Notes on an antibody interface with a MafI family immunity protein

The target was a MafI family immunity protein from an Acidimicrobiia bacterium, and the stretch used here may be only one domain of it. The binder was an antibody Fv, with a heavy chain (HC) and a light chain (LC), each numbered sequentially from its first residue.

Target sequence: MECSTSLAGVSDPCGLNGCALPWSSCDTGGMSAVDYDDLRGRLMALLIGFGDRLTAEQSRLGHEFLDHNELGLALEIMADWLAEDSAAIADSEHDAMVRLAADMGMDDRVVRVLGDIPRSG

Starting binder sequence: VH: EVQLVESGPGLVKPSETLSLTCTVSRFLISLLYWTWIRQPPGKGLEWIGGIDRSGSTYYSSWAKSRVTISVDTSKNQFSLKLSSVTAADTAVYYCARGHNISPSLYSRFDLWGQGTLVTVSS VL: DIQMTQSPSSLSASVGDRVTITCQSIKSIGTIIVGWYQQKPGKAPKLLIYEASTLQSGVPSRFSGSGSGTDFTLTISSLQPEDFATYYCAGYLSSSPPTTFGQGTKVEIK

A model of the two together, with the target as the first chain:
């Protein structure tokens, strides 16, 4: 990792920018390959941490979304499931999901749904 | 990016079966809900039916006797068969992605194919 | 299948106008959920609004949806040149996938 992993970019539209490593500034919806790995890991930790607050079927589908890089959809459906089942979440879980929605540039709906989920502290 | 592409014959003779396939790329078809919607020339949109993750099918009341929707997970495709066609079945046919993971999202059709015109003519 | 009646069937408006389109269902048992779609000639429909009032990602904030029960409204707060199109509502009863589109509203240049 000899190149800076931030600030890659002056207006070089998917061209080579003097650094052999990152194509992370190439527009694929505003996300790089590094961003996908970080976001997926954070979402997977949440999915696992919800444990039996999700059904076995819900957990399996969540894993499939994450395995196929449907990260925004995975967050939306976890929020919907928790809200529909009134499954309580910790403040840290709520805040992590809100941060993920912001990092992925998601609309306000998921944050509103998260606000409907009971809090355990 | 996820893409949906309709394919099939553009011309079908009356009384025969209209057969279309939607190919889905960069998204596993087994994850969500998939629908067919049509639009006769100069007219509005008309929902035909869909198929969910479990293989359960849903049809509009007019479609139930003539329509079969099926999925081929190995090819990541789903299909429409409409039997006994007449000139009234001439339309642009769209495939679209739906969401059956929450009751409030069942008809959130957020991705559509480009559509394919099927003409029923002798 | 529920019925969705859309009005007006067409309207003429100028750039900058506020446009309101309504969609009404025949009364039925259960909760009706509505989405709104835009279609330009020769193109597939595009989702604008789902769950009656939730803006789809990437849709400009001049589009808004409102309503509940049997009466739903799409509003364009300040019409732009790219908004001249046909608009459809789509409704269904909660927990049931069968959907019905309204007849459409064509928004034309005055």
């Amino acid at each position: 990792m000899e190149c800076s992993t931030s600030l890659a970019g002056v207006s070089d539209p998917c061209g080579l920018n003097g650094c052999a490593l990152p194509w992370s500034s190439c527009d694929t919806g505003g996300m790089s390959a590094v961003d996908y790995d970080d976001l997926r890991g954070r979402l997977m930790a949440l999915l696992i941490g919800f444990g039996d607050r999700l059904t076995a079927e819900q957990s399996r589908l969540g894993h499939e979304f994450l395995d196929h890089n449907e990260l925004g959809l995975a967050l939306e459906i976890m929020a919907d499931w928790l809200a529909e089942d009134s499954a309580a979440i910790a403040d840290s879980e709520h805040d992590a999901m809100v941060r993920l929605a912001a990092d992925m540039g998601m609309d306000d709906r998921v944050v509103r749904v998260l606000g409907d989920i009971p809090r355990s502290g | 990016e996820v893409q949906l592409v309709e394919s099939g014959p553009g011309l079908v003779k009356p009384s025969e079966t209209l057969s279309l396939t939607c190919t889905v790329s960069r998204f596993l078809i087994s994850l969500l809900y998939w629908t067919w919607i049509r639009q006769p020339p100069g007219k509005g949109l008309e929902w035909i039916g869909g198929i969910d993750r479990s293989g359960s099918t849903y049809y509009s009341s007019w479609a139930k006797s003539r329509v079969t929707i099926s999925v081929d997970t190995s090819k990541n495709q789903f299909s429409l068969k409409l039997s006994s066609v007449t000139a009234a079945d001439t339309a642009v046919y769209y495939c679209a992605r739906g969401h059956n993971i929450s009751p409030s999202l069942y008809s959130r059709f957020d991705l559509w194919g480009q559509g394919t015109l099927v003409t029923v003519s002798s | 299948d529920i019925q969705m009646t859309q009005s007006p069937s067409s309207l003429s408006a100028s750039v900058g106008d506020r446009v309101t389109i309504t969609c009404q269902s025949i009364k039925s048992i259960g909760t009706i959920i509505v989405g709104w779609y835009q279609q330009k000639p020769g193109k597939a429909p595009k989702l604008l609004i789902y769950e009656a009032s939730t803006l789809q990602s990437g849709v400009p904030s001049r589009f808004s949806g409102s309503g509940s029960g049997t009466d739903f409204t799409l509003t364009i707060s300040s019409l732009q040149p790219e908004d001249f199109a046909t608009y459809y509502c789509a409704g269904y009863l909660s927990s049931s996938p069968p959907t019905t589109f309204g007849q459409g509203t064509k928004v034309e240049i005055k």

The surface that the binder covered is mostly helical. One part is greasy, built from L61, F65, L73 and I77, with H68 and W81 close by. Around it lies a good deal of negative charge: E57, E64, E70, E76, D80, E84 and D116. Positive charge comes from R109 and R112. A binder therefore has to offer nonpolar side chains to the first part and polar or positive ones to the acids.

In the starting design, HC F27, L28 and L31 of CDR-H1 lay against E70, L73, H68 and F65, and HC R53 of CDR-H2 rested on L61. In CDR-H3, HC I101 sat on I77, S102 hydrogen-bonded to E84, L105 lay on R109, and R108 formed a salt bridge with E76. On the light chain, Y50, E51 and T54 gathered around R109, E51 with a salt bridge, and T54 also hydrogen-bonded to R112. Everything said here about contacts and outcomes was computed by a structure prediction model; nothing was measured at the bench.

The first round took HC S104→I + LC E51→S. Per the model, binding after this pair, relative to the current lead, moved downward. HC S104, in CDR-H3, had only grazed the target's R109, while LC E51, in CDR-L2, had held that arginine by a salt bridge. The model settled on no reliable placement for either new side chain. Serine has no charge to offer R109, which may explain part of the loss, but the two mutations were not separated. The starting design remained the lead.

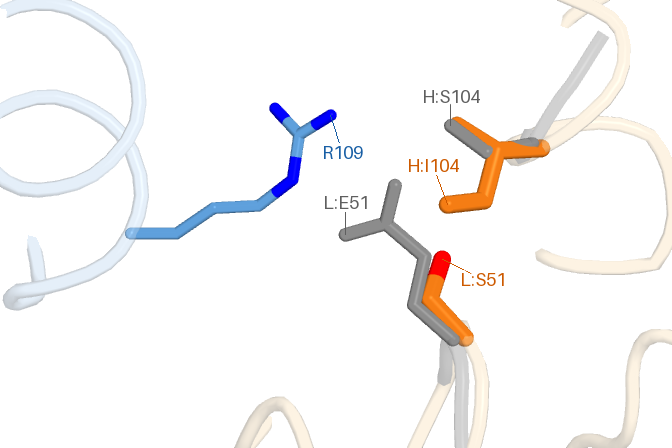
HC S104→I and LC E51→S, laid onto the earlier design's pose, with the old side chains in gray, the new ones in orange and the target's R109 in blue. The close-ups each come from a single predicted structure, whose polar contacts are dashed; the text counts only contacts that most of the models share.

The next round was HC I101→V. By the model's reckoning, this variant was a weaker binder than the current lead. I101, in CDR-H3, had rested on the target's I77. Valine is also nonpolar but one carbon shorter, so it may have filled the space less well; with no dependable pose for it, that stays a guess. The lead did not change.

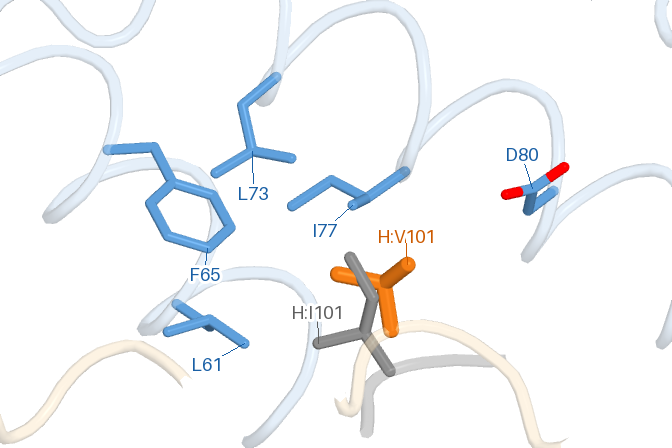
HC I101→V, laid onto the earlier design's pose, with the target's L61, F65, L73, I77 and D80.

Then came HC R53→Y + HC S104→R. For this variant, the predicted strength of binding grew. In CDR-H2, Y53 kept the contact with L61 that R53 had made. In CDR-H3, R104 formed salt bridges with E84 and D116 where S104 had done little, although it also brought a positive charge close to the target's R109, and LC E51 lost its packing on that residue. The new charge pairs probably outweighed those costs, but the share owed to Y53 is unknown. Both mutations were carried forward in a new lead.

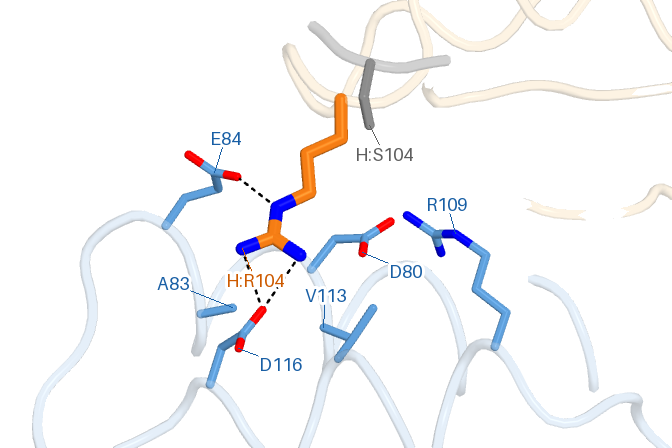
HC S104→R, with the target's D80, A83, E84, R109, V113 and D116.

The following round took HC L28→F + HC L32→F, both in CDR-H1. The likely effect of this pair was that binding got weaker. F28 stayed on H68, as L28 had been, while F32 sat on L73 instead of F65. The whole pose shifted: HC L31 gained contact with H68 and Y53 a hydrogen bond to E57, but HC F27 came away from L73 and LC T54 from R109. Two larger aromatic rings may have been too bulky for this loop. The lead stayed as it was.

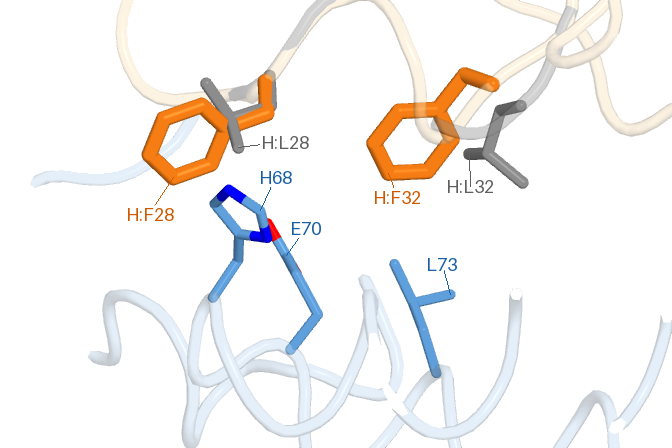
HC L28→F and HC L32→F, with the old binder laid onto the new pose and the target's H68, E70 and L73.

HC L105→Q was next. What was modeled in this case appeared to enhance binding to the target. In the lead, L105 of CDR-H3 had made only slight contact with D80 and R109. Q105 hydrogen-bonded to D80, and the neighboring S102 gained a hydrogen bond to D80 as well. An amide suits an acidic, polar spot better than a hydrocarbon does, which is a reasonable explanation here. Q105 joined the lead.

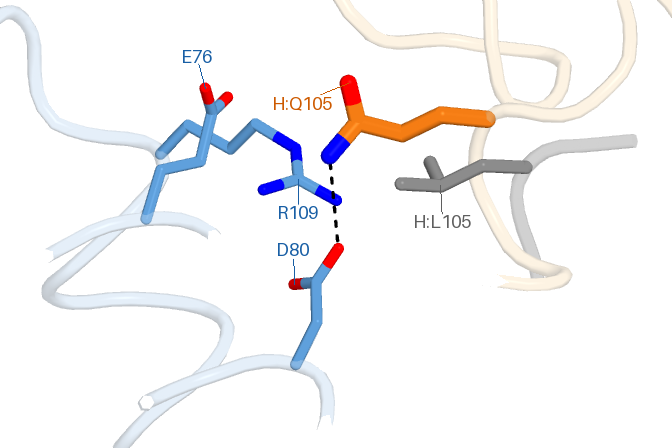
HC L105→Q, with the target's E76, D80 and R109.

The next round paired HC F27→Y + HC L32→M in CDR-H1. Per the model, binding moved downward, and by a large margin, relative to the current lead. F27 had packed against E70 and L73; Y27 made only light contact with both. M32 moved from F65 to L73, and LC T54 gained a hydrogen bond to R112 that did not make up the difference. Tyrosine's hydroxyl may have fitted poorly beside the greasy L73, though the pair leaves the blame shared. Neither mutation was kept.

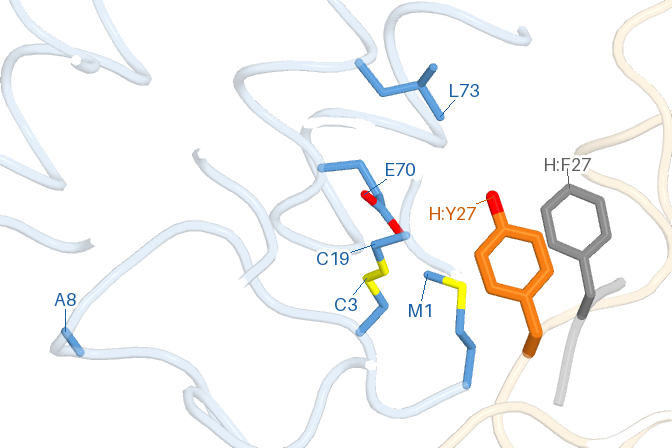
HC F27→Y, with the target's M1, C3, A8, C19, E70 and L73.

HC S102→L followed. By the model's reckoning, this was a far weaker binder than the current lead. S102, in CDR-H3, had both touched D80 and hydrogen-bonded to it. L102 still touched D80 but had no polar group for the hydrogen bond. The pose shifted too, and the backbone of HC I101 lost its hydrogen bond to W81. Serine stayed in the lead.

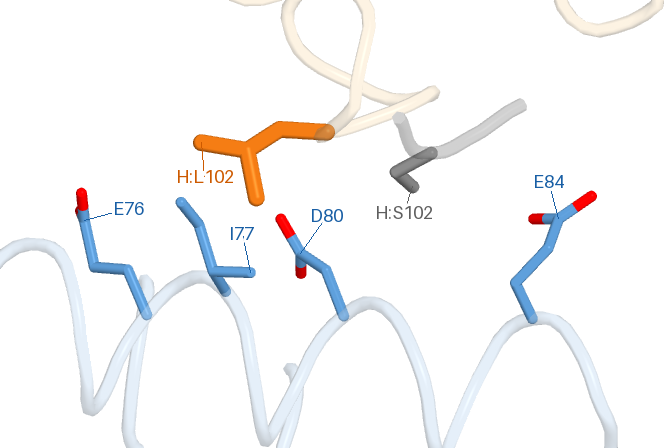
HC S102→L, with the target's E76, I77, D80 and E84.

The same position came up again in HC S102→D + LC T54→E. For this variant, the predicted strength of binding shrank greatly. S102 had been bonded to D80, and T54, in CDR-L2, had rested on R109. Neither new side chain was placed with any assurance. An aspartate at 102 would set a negative charge facing D80, which probably repels it; E54 might have been expected to suit R109, but its own effect cannot be read from this pair. The lead was unchanged.

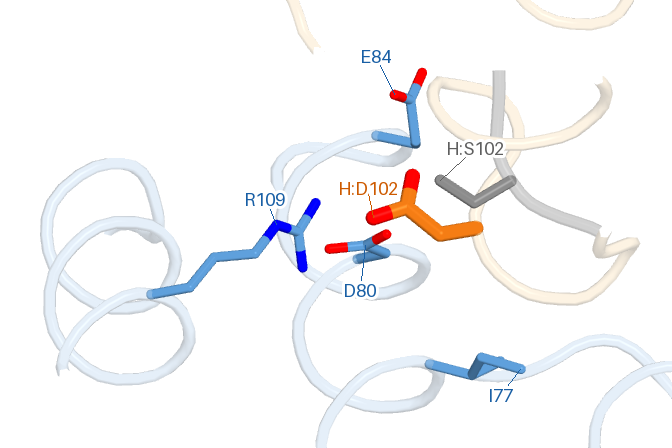
HC S102→D, laid onto the earlier design's pose, with the target's I77, D80, E84 and R109.

Next was HC L28→Y + HC H99→Y. The likely effect of this pair was that binding got stronger. Y28, in CDR-H1, kept L28's place on H68. In CDR-H3, H99 had scarcely met L73, whereas Y99 packed against it, and HC Y53 gained a hydrogen bond to E57. The added aromatic surface on L73 is a plausible source of the gain, though the two tyrosines were not tested apart. Both entered the lead.

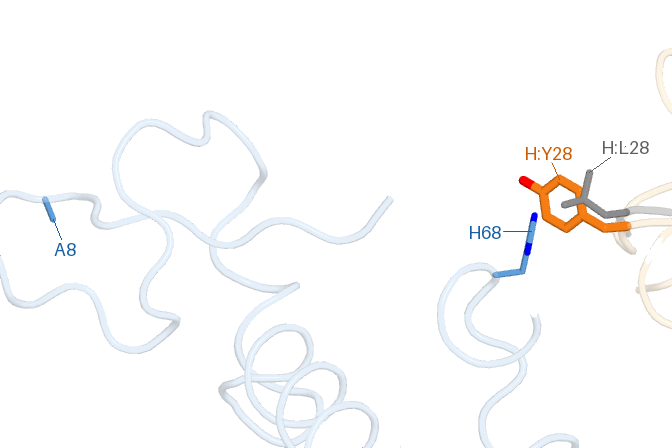
HC L28→Y, with the target's A8 and H68.

The next round took HC R104→G + LC P98→G. What was modeled in this case appeared to impair binding to the target severely. R104 had held D116 by a salt bridge, while P98, in CDR-L3, had no steady contact with the target. Neither glycine was given a trustworthy pose. Losing the arginine's charge is the likelier cause, but this pair alone could not show it. The lead kept R104 and P98.

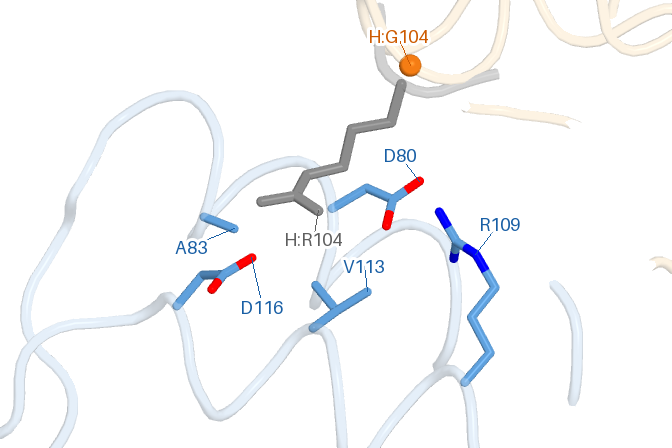
HC R104→G, laid onto the earlier design's pose, with the target's D80, A83, R109, V113 and D116.

HC I101→V then returned, now on a lead carrying Y28, Y53, Y99, R104 and Q105. Per the model, binding moved upward relative to the current lead. V101 kept I101's packing on L61 and I77 and its backbone hydrogen bond to W81, and gave up only the contact with F65. HC Q105 added a hydrogen bond to E76. The same mutation had counted against the starting design, so its value seems to depend on its neighbors; the slimmer side chain may have suited the altered loop. V101 became part of the lead.

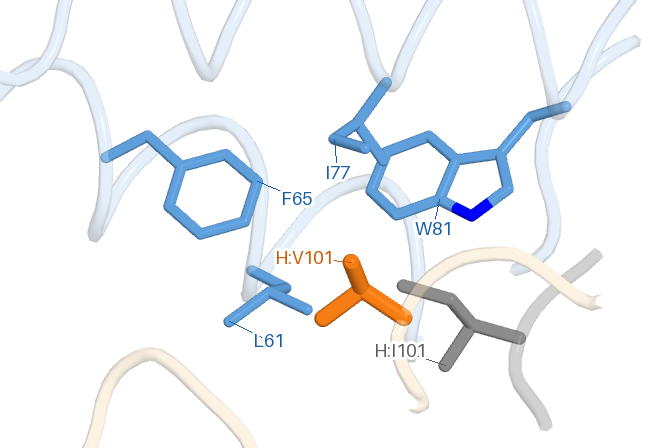
HC I101→V, with the target's L61, F65, I77 and W81.

HC Y28→R + HC Y99→R came next. By the model's reckoning, this variant was a weaker binder than the current lead. R28 still lay on H68. R99 exchanged its packing on L73 for a salt bridge with E76. HC F27 gained contact with L73, while HC L31 lost H68. E76 was already served by HC R108, so another positive charge there may have added little. The tyrosines stayed.

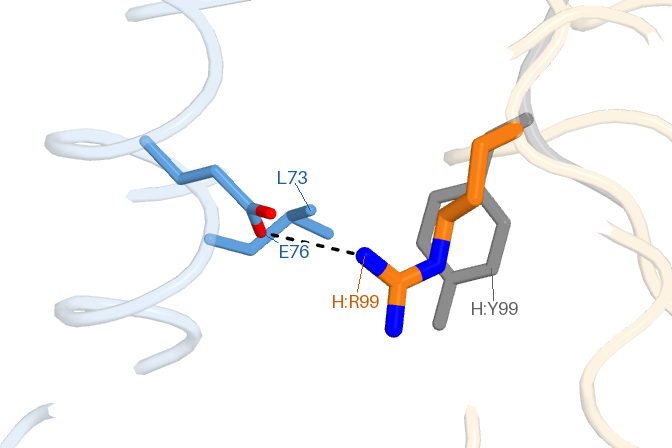
HC Y99→R, with the target's L73 and E76.

HC R104→G was then taken by itself. For this variant, the predicted strength of binding shrank greatly. R104 had kept its salt bridge with D116 despite lying near the like-charged R109. Glycine has no side chain to replace it, and its pose was uncertain. This single mutation was enough for a large predicted loss without any change at LC P98. R104 remained.

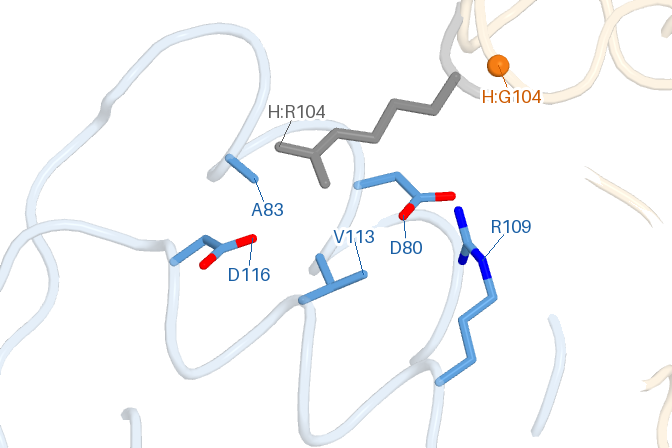
HC R104→G, with the target's D80, A83, R109, V113 and D116.

The next round paired HC Y53→R + HC V101→I. The likely effect was that binding got much weaker. R53 formed salt bridges with E57 and E64 and kept L61, and I101 still packed on L61 and I77. However, the pose shifted: the backbone bond from position 101 to W81 disappeared, S102 exchanged D80 for E84, and R104 lost D116. The new charge pairs seemingly did not repay those losses. The lead held.

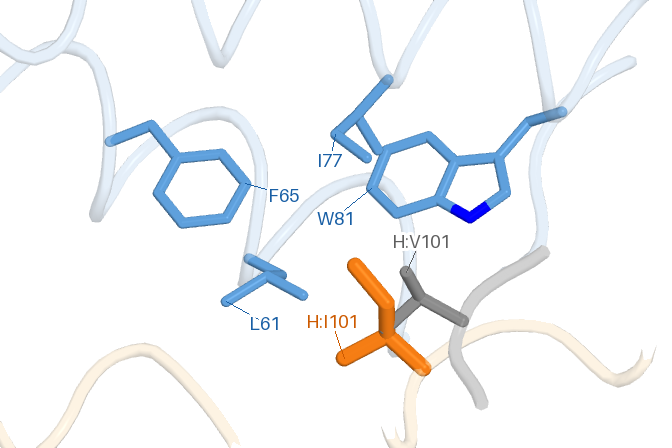
HC V101→I, with the target's L61, F65, I77 and W81.

HC S102→G followed. What was modeled in this case appeared to impair binding to the target severely. S102 had hydrogen-bonded to D80 and packed on it; glycine lacks the hydroxyl to do so, and the model was unsure where it lay. Serine was retained.

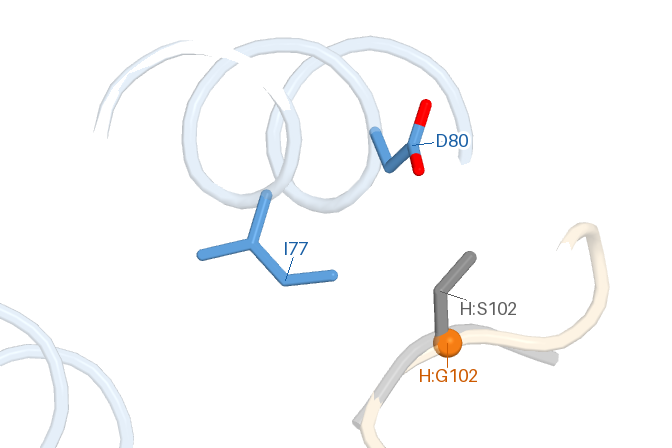
HC S102→G, with the target's I77 and D80.

The last round took HC Y53→W + LC Y50→N. Per the model, binding moved far downward relative to the current lead. Y53 had packed on E57 and L61, and LC Y50, a framework residue, on R109. No firm pose emerged for either replacement. Tryptophan is bulkier than tyrosine and asparagine has no ring to lay on R109, but the contacts do not show which mattered.

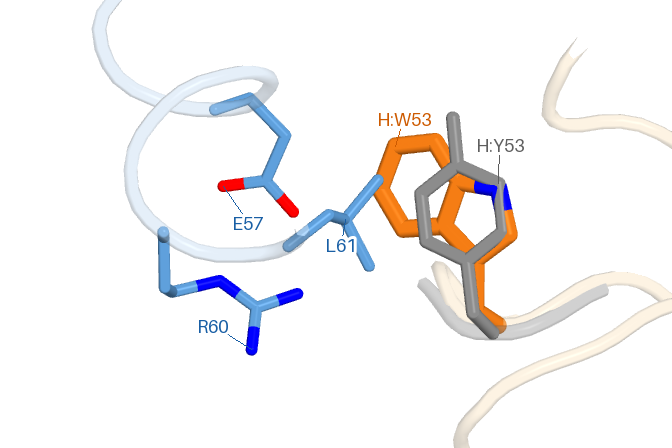
HC Y53→W, with the target's E57, R60 and L61.

The overall best was therefore the lead that had gained V101. It differs from the start by HC L28→Y, R53→Y, H99→Y, I101→V, S104→R and L105→Q, and was predicted to bind far better than the start, with moderate confidence in its interface.

Final binder sequence: VH: EVQLVESGPGLVKPSETLSLTCTVSRFYISLLYWTWIRQPPGKGLEWIGGIDYSGSTYYSSWAKSRVTISVDTSKNQFSLKLSSVTAADTAVYYCARGYNVSPRQYSRFDLWGQGTLVTVSS VL: DIQMTQSPSSLSASVGDRVTITCQSIKSIGTIIVGWYQQKPGKAPKLLIYEASTLQSGVPSRFSGSGSGTDFTLTISSLQPEDFATYYCAGYLSSSPPTTFGQGTKVEIK

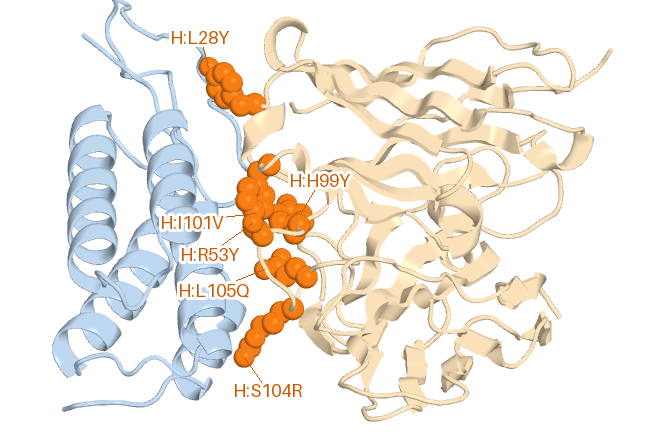
The whole final complex, with the target in pale blue, the binder in pale orange and the side chains that differ from the start as orange spheres.

What does this target want from a binder? In CDR-H3, the predictions favor a small hydroxyl at HC 102 to meet D80: leucine and glycine each failed there alone, and aspartate failed in a pair. They favor arginine at HC 104 for D116, since glycine alone cost a great deal, and a polar amide at HC 105, near D80 and E76, over leucine. At HC 101 they favor a compact nonpolar residue, with valine over isoleucine only once the surrounding mutations were in place.

The remaining lessons are less certain, because they come from paired mutations. The predictions favor tyrosine at HC 53, against E57 and L61, over arginine or tryptophan. They favor tyrosine at HC 28 and 99, facing H68 and L73, over arginine at both. Phenylalanine at HC 27 and leucine at HC 32 look best left alone, as do LC Y50, E51 and T54 around R109. Above all, the predictions advise against putting negative charge beside D80, giving up the positive charge near D116, or buying a new salt bridge at the price of the contacts that already hold the pose.